# Design review: a minibinder against ribonuclease P protein component 4

The target was ribonuclease P protein component 4 from Methanosarcinales.

Target sequence: MRLSKRRSLKKWEQDMAFQRISLLFKLAHSCNKDRPDRSMRYMKLALTIAMRYRARIPAELKKRVCKTCNTYLIPPDTVRIRLIDGYLVYTCLECGRKKRYPYKHISRR

Starting binder: MFLADIADRVDAGDRSPELARRINDAAFRYASDLPNRADPEDIAGDLLFSILDVFVDPDSARGRRARRRFVRNLRAIAAELERQ

Predicted complex (target, then binder):
């Protein structure tokens, strides 16, 4: 017998989680220069919501958070972005972690 | 007051999508003030994070704590705004 610990989220519950995540990214952006400590906290909350409620963070937003140190990544202040051999390489300037994003979503026929 | 109505509906177990949207609007309104507040466990934490436990995981200890904290804090905020 399979034990289920959690029901699947309904669409509006998923929408609440996504809206929370989006708003936390906006808050982190708005306070990033004046209060980087709060910005990191908002990023940690957003990642926690995504994990707990299995809400996928859109790839565009995921590029704005360092999963190692929770720094809000905004060029050129907290992240360096370089294009190397078809990859965008994000380097967090706070902890040095690198993340590669493929440049491969090219339409094909 | 609009915040007190939200608190009363959450306290009564209302989990409608319309209430969820109203809470989102309140969170956005008060989130613009958060960078100037000293307490990071304040309104944004309750409106943005804890309310999810109330709506999607209501029977957990965390969900019950979140509901109590959310209702208490929002009523206190509503009362404070009325004094101004």
């Amino acid at each position: 017998m399979r034990l289920s610990k959690r029901r699947s989220l309904k669409k509006w519950e998923q929408d609440m989680a996504f809206q929370r995540i989006s708003l936390l990214f906006k808050l982190a952006h708005s306070c990033n220069k004046d209060r980087p400590d709060r910005s990191m906290r908002y990023m940690k909350l957003a990642l926690t919501i995504a994990m707990r409620y299995r809400a996928r963070i859109p790839a565009e937003l995921k590029k704005r958070v360092c999963k190692t140190c929770n720094t809000y990544l905004i060029p050129p202040d907290t992240v360096r972005i370089r294009l190397i051999d078809g990859y965008l390489v994000y380097t967090c300037l706070e902890c040095g972690r690198k993340k590669r994003y493929p440049y491969k979503h090219i339409s094909r026929r | 007051m609009f915040l007190a109505d939200i608190a009363d509906r959450v306290d009564a177990g209302d989990r409608s999508p319309e209430l969820a949207r109203r809470i989102n609007d309140a969170a956005f309104r008060y989130a613009s003030d958060l960078p100037n507040r000293a307490d990071p466990e304040d309104i944004a934490g309750d409106l943005l994070f804890s309310i999810l436990d109330v709506f999607v995981d209501p029977d957990s200890a965390r969900g019950r704590r979140a509901r109590r904290r959310f209702v208490r804090n929002l009523r206190a905020i509503a009362a404070e705004l009325e004094r101004q």

All structures and binding effects described here were computed and would need experiments to confirm them.

## Binder helices 2 and 3

Design 1 put D42W+L52Y into helix 3 of the starting binder, which had no reliable placement on the target and so no assignable contacts. The prediction: a worse binder. The variant could not be placed either, leaving no contacts to explain the loss, and the starting sequence remained the parent.

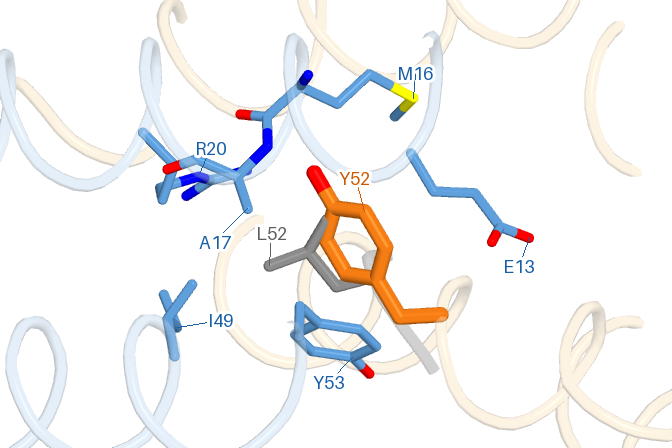
L52Y near target M16, R20, I49 and Y53, with the old side chain gray, the new one orange and target residues blue. Here and below, any dashes link polar atoms that lie close in one sampled model; only those that persist from model to model count as bonds in the text.

Design 2 made N24D+D57R, in helix 2 and the loop after helix 3, again with no known contacts for the old residues. Swapped into the parent, the pair boosted predicted binding and was carried forward. The binder now had a defined position, with D24 forming a salt bridge to target R20 and resting against target L23. Binder R57 lay near target R6, a potentially repulsive pairing, so D24 seemed the likelier contributor, though neither mutation was tested alone.

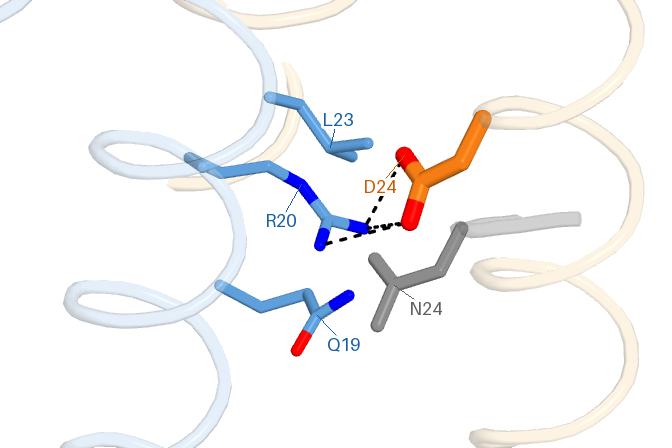
N24D beside target Q19, R20 and L23.

Design 3 tried D42Y+G45F. Binder D42 had formed salt bridges with target R38 and R41 and a hydrogen bond to target Y42, while binder G45 grazed target R41, Y42 and L45. The mutations lowered predicted affinity sharply, and no dependable complex emerged. Tyrosine removed the charge that suited the two arginines, and phenylalanine may have found no room where glycine had allowed a close approach.

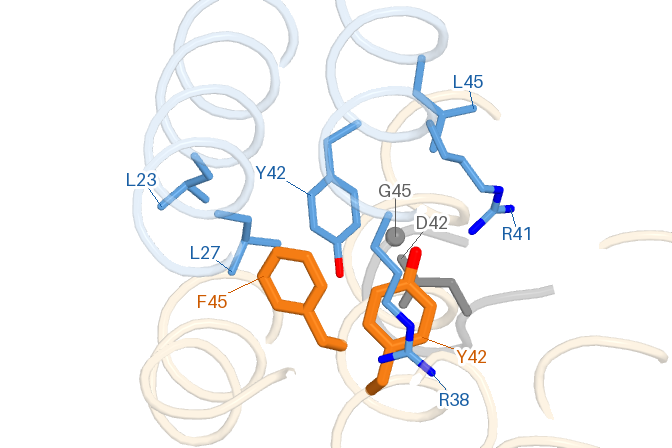
D42Y+G45F laid onto the parent's pose, near target R38, R41, Y42 and L45.

Design 4, D24F+P35A, replaced the aspartate paired with target R20 and a loop proline that had no lasting target contact. The computed result: a far worse binder, whose position became uncertain. Loss of the salt bridge was a plausible cause, although removing proline could also have loosened the loop.

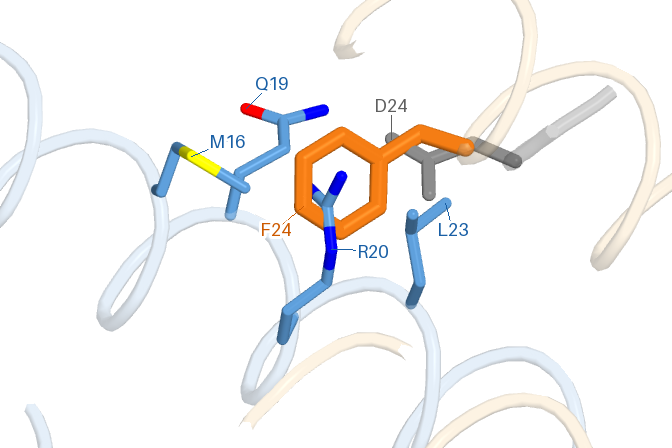
D24F overlaid on the parent's pose, with target M16, Q19, R20 and L23.

## The middle and margins of the contact surface

Design 5 combined Y30V+E41H+V56I. Binder Y30 had no regular target partner, E41 only brushed target R41, and V56 sat against target E13 and Y53. Together the mutations strengthened modelled binding, and this design became the parent. I56 kept the same partners, while V30 and H41 made no consistent contact. Isoleucine may have filled its site more fully, but its share could not be separated from the others.

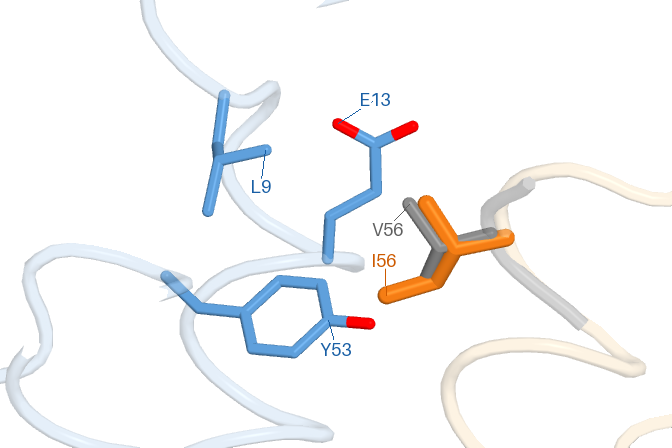
V56I among target L9, E13 and Y53.

Design 6 introduced D24W+L52W. Binder D24 held the bridge to target R20, and binder L52 was nestled among target M16, A17, R20, I49 and Y53. The two tryptophans cut expected affinity steeply and left the binder without a credible placement. The site around L52 may have been too tight for an indole ring, but the lost charge at position 24 offered an equally reasonable explanation.

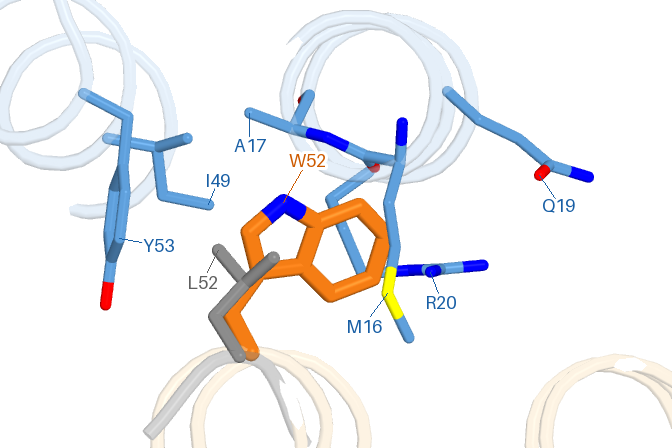
L52W laid onto the parent's pose, among target M16, A17, R20, I49 and Y53.

Design 7 carried D24T+F49L, changing the partner of target R20 again, along with a phenylalanine that lay across target L45, T48 and I49. The prediction: a much weaker binder, with no well-defined complex. Threonine is small and polar but uncharged, and leucine offers less surface than a phenyl ring. All three replacements of D24 had accompanied large losses, suggesting a need for the charge, though each came with a second mutation.

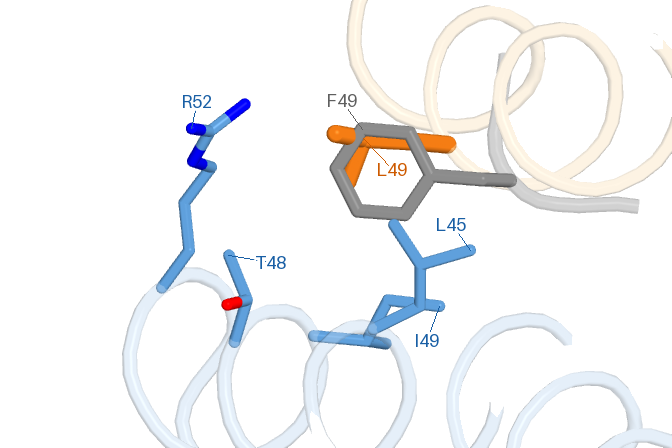
F49L facing target L45, T48, I49 and R52.

Design 8 made F28V+F55Y. Binder F28 had leaned on target L23, K26 and L27, and binder F55 on target M16. Introduced into the parent, the pair improved predicted binding and was kept. V28 only skimmed target L23 and L27, while Y55 stayed against M16. Binder L48 traded its contact with target L27 for one with R20, and binder R57 came near another like charge, target R7. The smaller residue at 28 may have let the helices settle differently, but the contacts gave no clear reason for the gain.

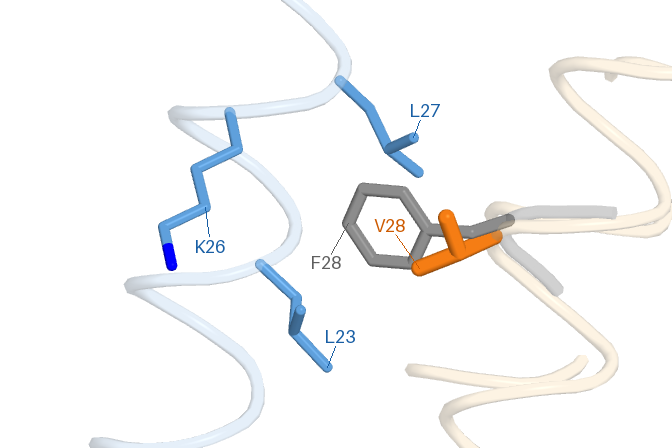
F28V opposite target L23, K26 and L27.

Design 9 tested P40A+A76R, in helices 3 and 4, where neither old residue steadily touched the target. The mutations raised computed affinity, giving a new parent. Neither new side chain engaged the target, but binder H41 now lay against target C31 and Y42 and hydrogen bonded to the latter, while binder D42 lost some packing against target R41. Removing proline may have relaxed the start of helix 3 and repositioned H41, although a contribution from A76R remained possible.

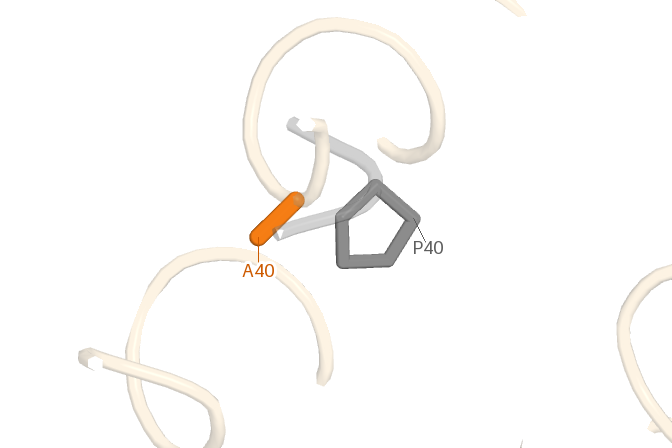
P40A, with no target residue close enough to be drawn.

Design 10, F2R+D33E, altered residues in helices 1 and 2 that lacked persistent target contacts. The modelled outcome: a worse binder. The new residues also stayed off the target, and the only gain was firmer contact between binder V28 and target L23, which did not explain the decline. An effect on the binder's own fold was conceivable.

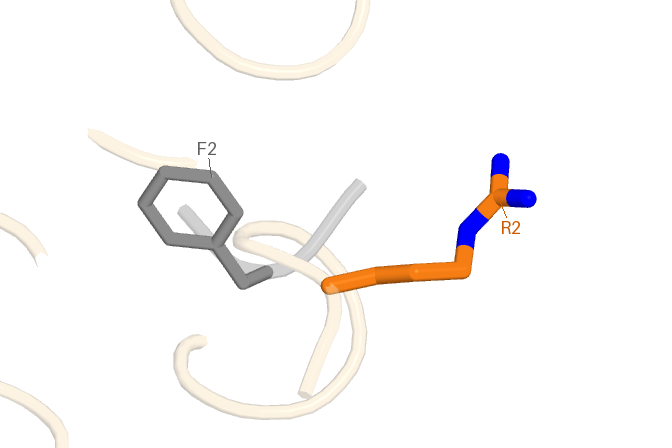
F2R, with no target residue within drawing range.

## The two ends of helix 3

Design 11 combined P17R+D53P+Y55F. Binder P17 had no stable target contact, D53 formed a salt bridge with target R52 and a hydrogen bond to target Y53, and Y55 rested on target M16. Placed in the parent, the three left predicted binding about the same and were not adopted. Binder R17 and P53 made glancing contact with target W12 and Y53, respectively, and F55 retained M16. The polar contacts of D53 appeared dispensable, perhaps because water competed for them.

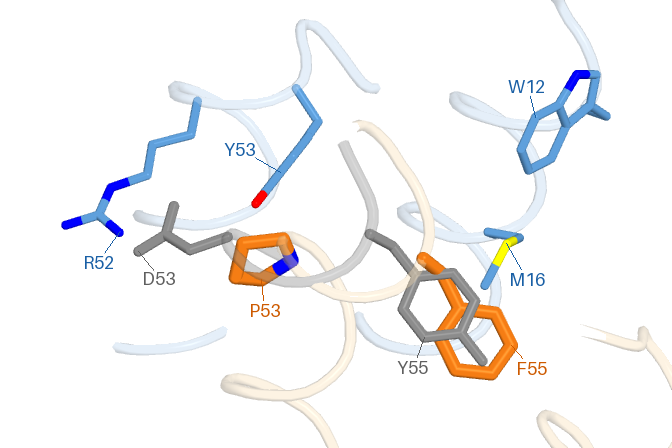
Y55F and D53P near target W12, M16, R52 and Y53.

Design 12 made H41I+A44M+L48W. Binder H41 had contacted target C31, R38 and Y42, with hydrogen bonds to Y42. Binder A44 lightly touched target L27 and Y42, and binder L48 met target L23 and L24. This set greatly lowered expected affinity, and the binder could no longer be placed reliably. Added bulk at 44 and 48 probably crowded the target helices, and isoleucine could not supply histidine's side-chain hydrogen bonding.

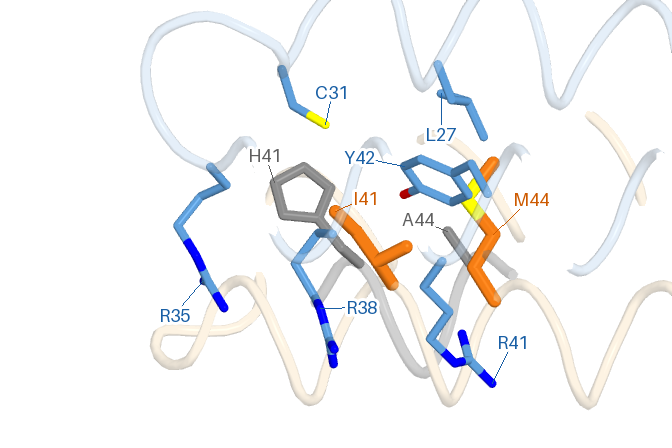
H41I and A44M overlaid on the parent's pose, near target L27, C31, R38 and Y42.

Design 13 paired F2R+N36G, at helix 1 and loop positions with no sustained target contact. The prediction: a poorer binder. Neither replacement gained a partner, and binder D42 lost its packing against target R38. A second decline with F2R hinted that the phenylalanine supported the binder's fold, though glycine might instead have made the loop before helix 3 too mobile.

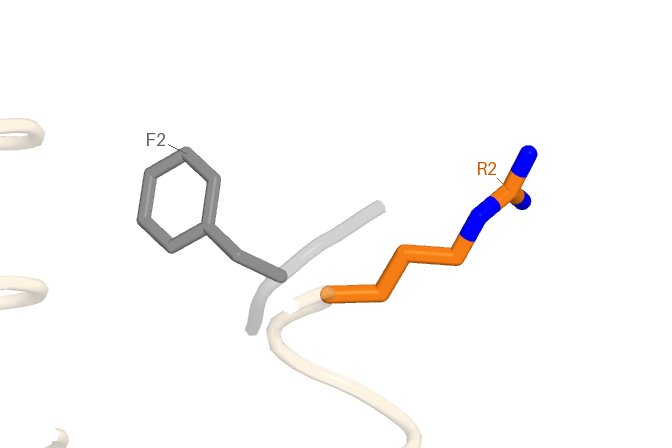
F2R in design 13, with no target residue near enough to show.

Design 14 tried D53P+Y55F without P17R, replacing the partner of target R52 and Y53 and the tyrosine on target M16. The pair did not appreciably alter modelled binding, and the parent stayed. Proline again just reached target Y53, and phenylalanine still covered M16, suggesting that the hydroxyl at binder position 55 added little.

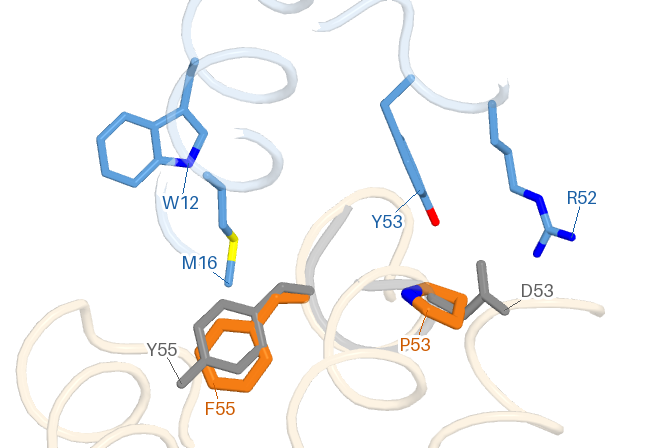
D53P+Y55F beside target W12, M16, R52 and Y53.

Design 15, D53P+N73D, changed the same aspartate along with a helix 4 asparagine outside the contact surface. It kept predicted affinity roughly level and was not carried forward. Binder P53 brushed target Y53, and D73 found no partner. Three similar results with D53P strengthened the inference that the bridge to target R52 was optional.

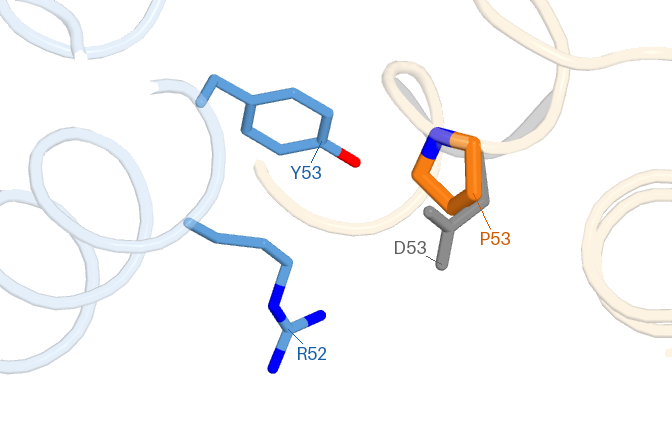
D53P next to target R52 and Y53.

## The patch around target R38, R41 and Y42

Design 16 carried F2R+H41Q, replacing the noncontacting phenylalanine and the histidine set against target C31, R38 and Y42. The computed verdict: a weaker binder. Binder R2 stayed clear, while Q41 touched target R38, R41 and Y42 and hydrogen bonded to R38 instead of Y42. Binder P35 and R37 gained backbone hydrogen bonds to target R38, but binder D42 lost its packing and salt bridge there, and binder D46 lost its bridge to target R41. The new bonds may not have repaid the lost charge pairs, although F2R again confounded the comparison.

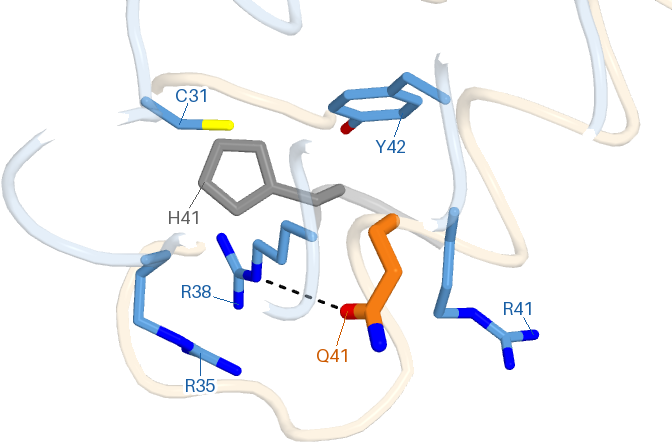
H41Q among target C31, R38, R41 and Y42.

Design 17 made V28F+H41L, changing the valine that skimmed target L23 and L27 and the histidine bonded to target Y42. Swapped into the parent, the mutations impaired predicted binding. F28 regained target L23, K26 and L27, and binder L48 recovered L27. Binder L41 lay against target R35 and R38 and kept the backbone hydrogen bond to Y42, but lost the other hydrogen bond and the C31 contact. Either that loss or the ring's return could have been responsible.

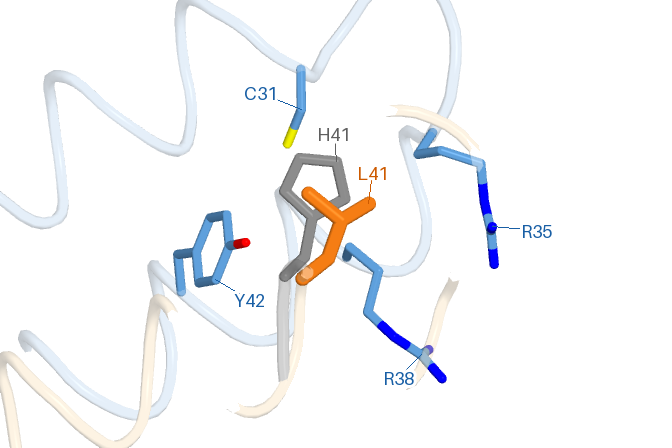
H41L near target C31, R35, R38 and Y42.

Design 18, H41L+D46Y, replaced that histidine together with the aspartate bridged to target R41. The pair lowered predicted affinity severely. Binder L41 made the same contacts as in design 17, while Y46 found no lasting partner. The larger drop pointed to the missing salt bridge, though D46Y was never tested alone.

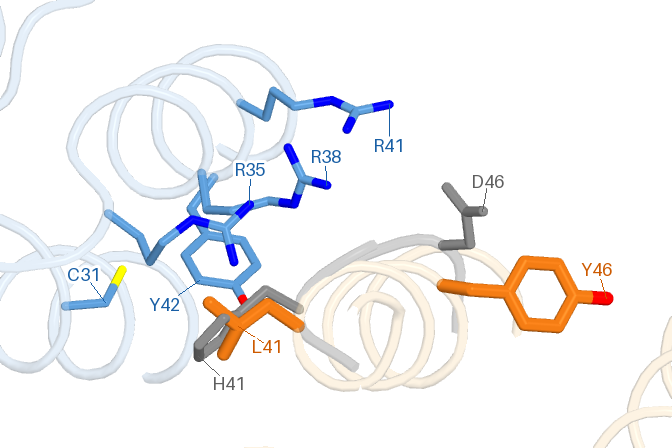
H41L+D46Y facing target R35, R38, R41 and Y42.

## The interface as a whole

Design 9 was the best overall, with a confidently modelled interface and far better predicted binding than the start. It carried N24D+F28V+Y30V+P40A+E41H+F55Y+V56I+D57R+A76R.

Final binder: MFLADIADRVDAGDRSPELARRIDDAAVRVASDLPNRADAHDIAGDLLFSILDVYIRPDSARGRRARRRFVRNLRRIAAELERQ

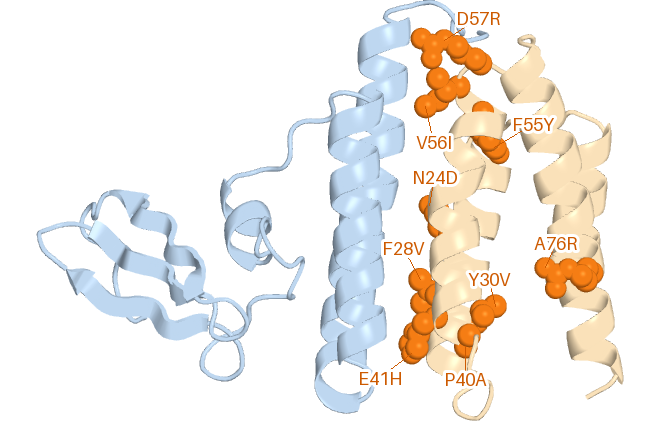
The final complex, with the target pale blue, the binder pale orange and side chains that differ from the start as orange spheres.

The predictions favored a hydrophobic face on binder helix 3, flanked by acids that met the target's arginines. Binder L48 covered target L23 and L24, F49 lay on target L45, T48 and I49, and L52 sat among target M16, A17, R20, I49 and Y53. Binder I51 and Y55 shared target M16, with either aromatic residue tried at 55 apparently serving, and I56 met target W12, E13 and Y53.

The favored polar residues were aspartate at 24 for target R20, at 42 for target R38 and R41, and at 46 for target R41, plus histidine at 41 for target Y42. Valine at 28 and alanine at 40 accompanied gains, while position 53 tolerated losing its charge.

The predictions disfavored designs that removed any of those three acids, replaced binder H41, included F2R, or put bulkier side chains at 44, 45, 48 or 52. Because every design changed several residues, each preference for a single position remained an inference.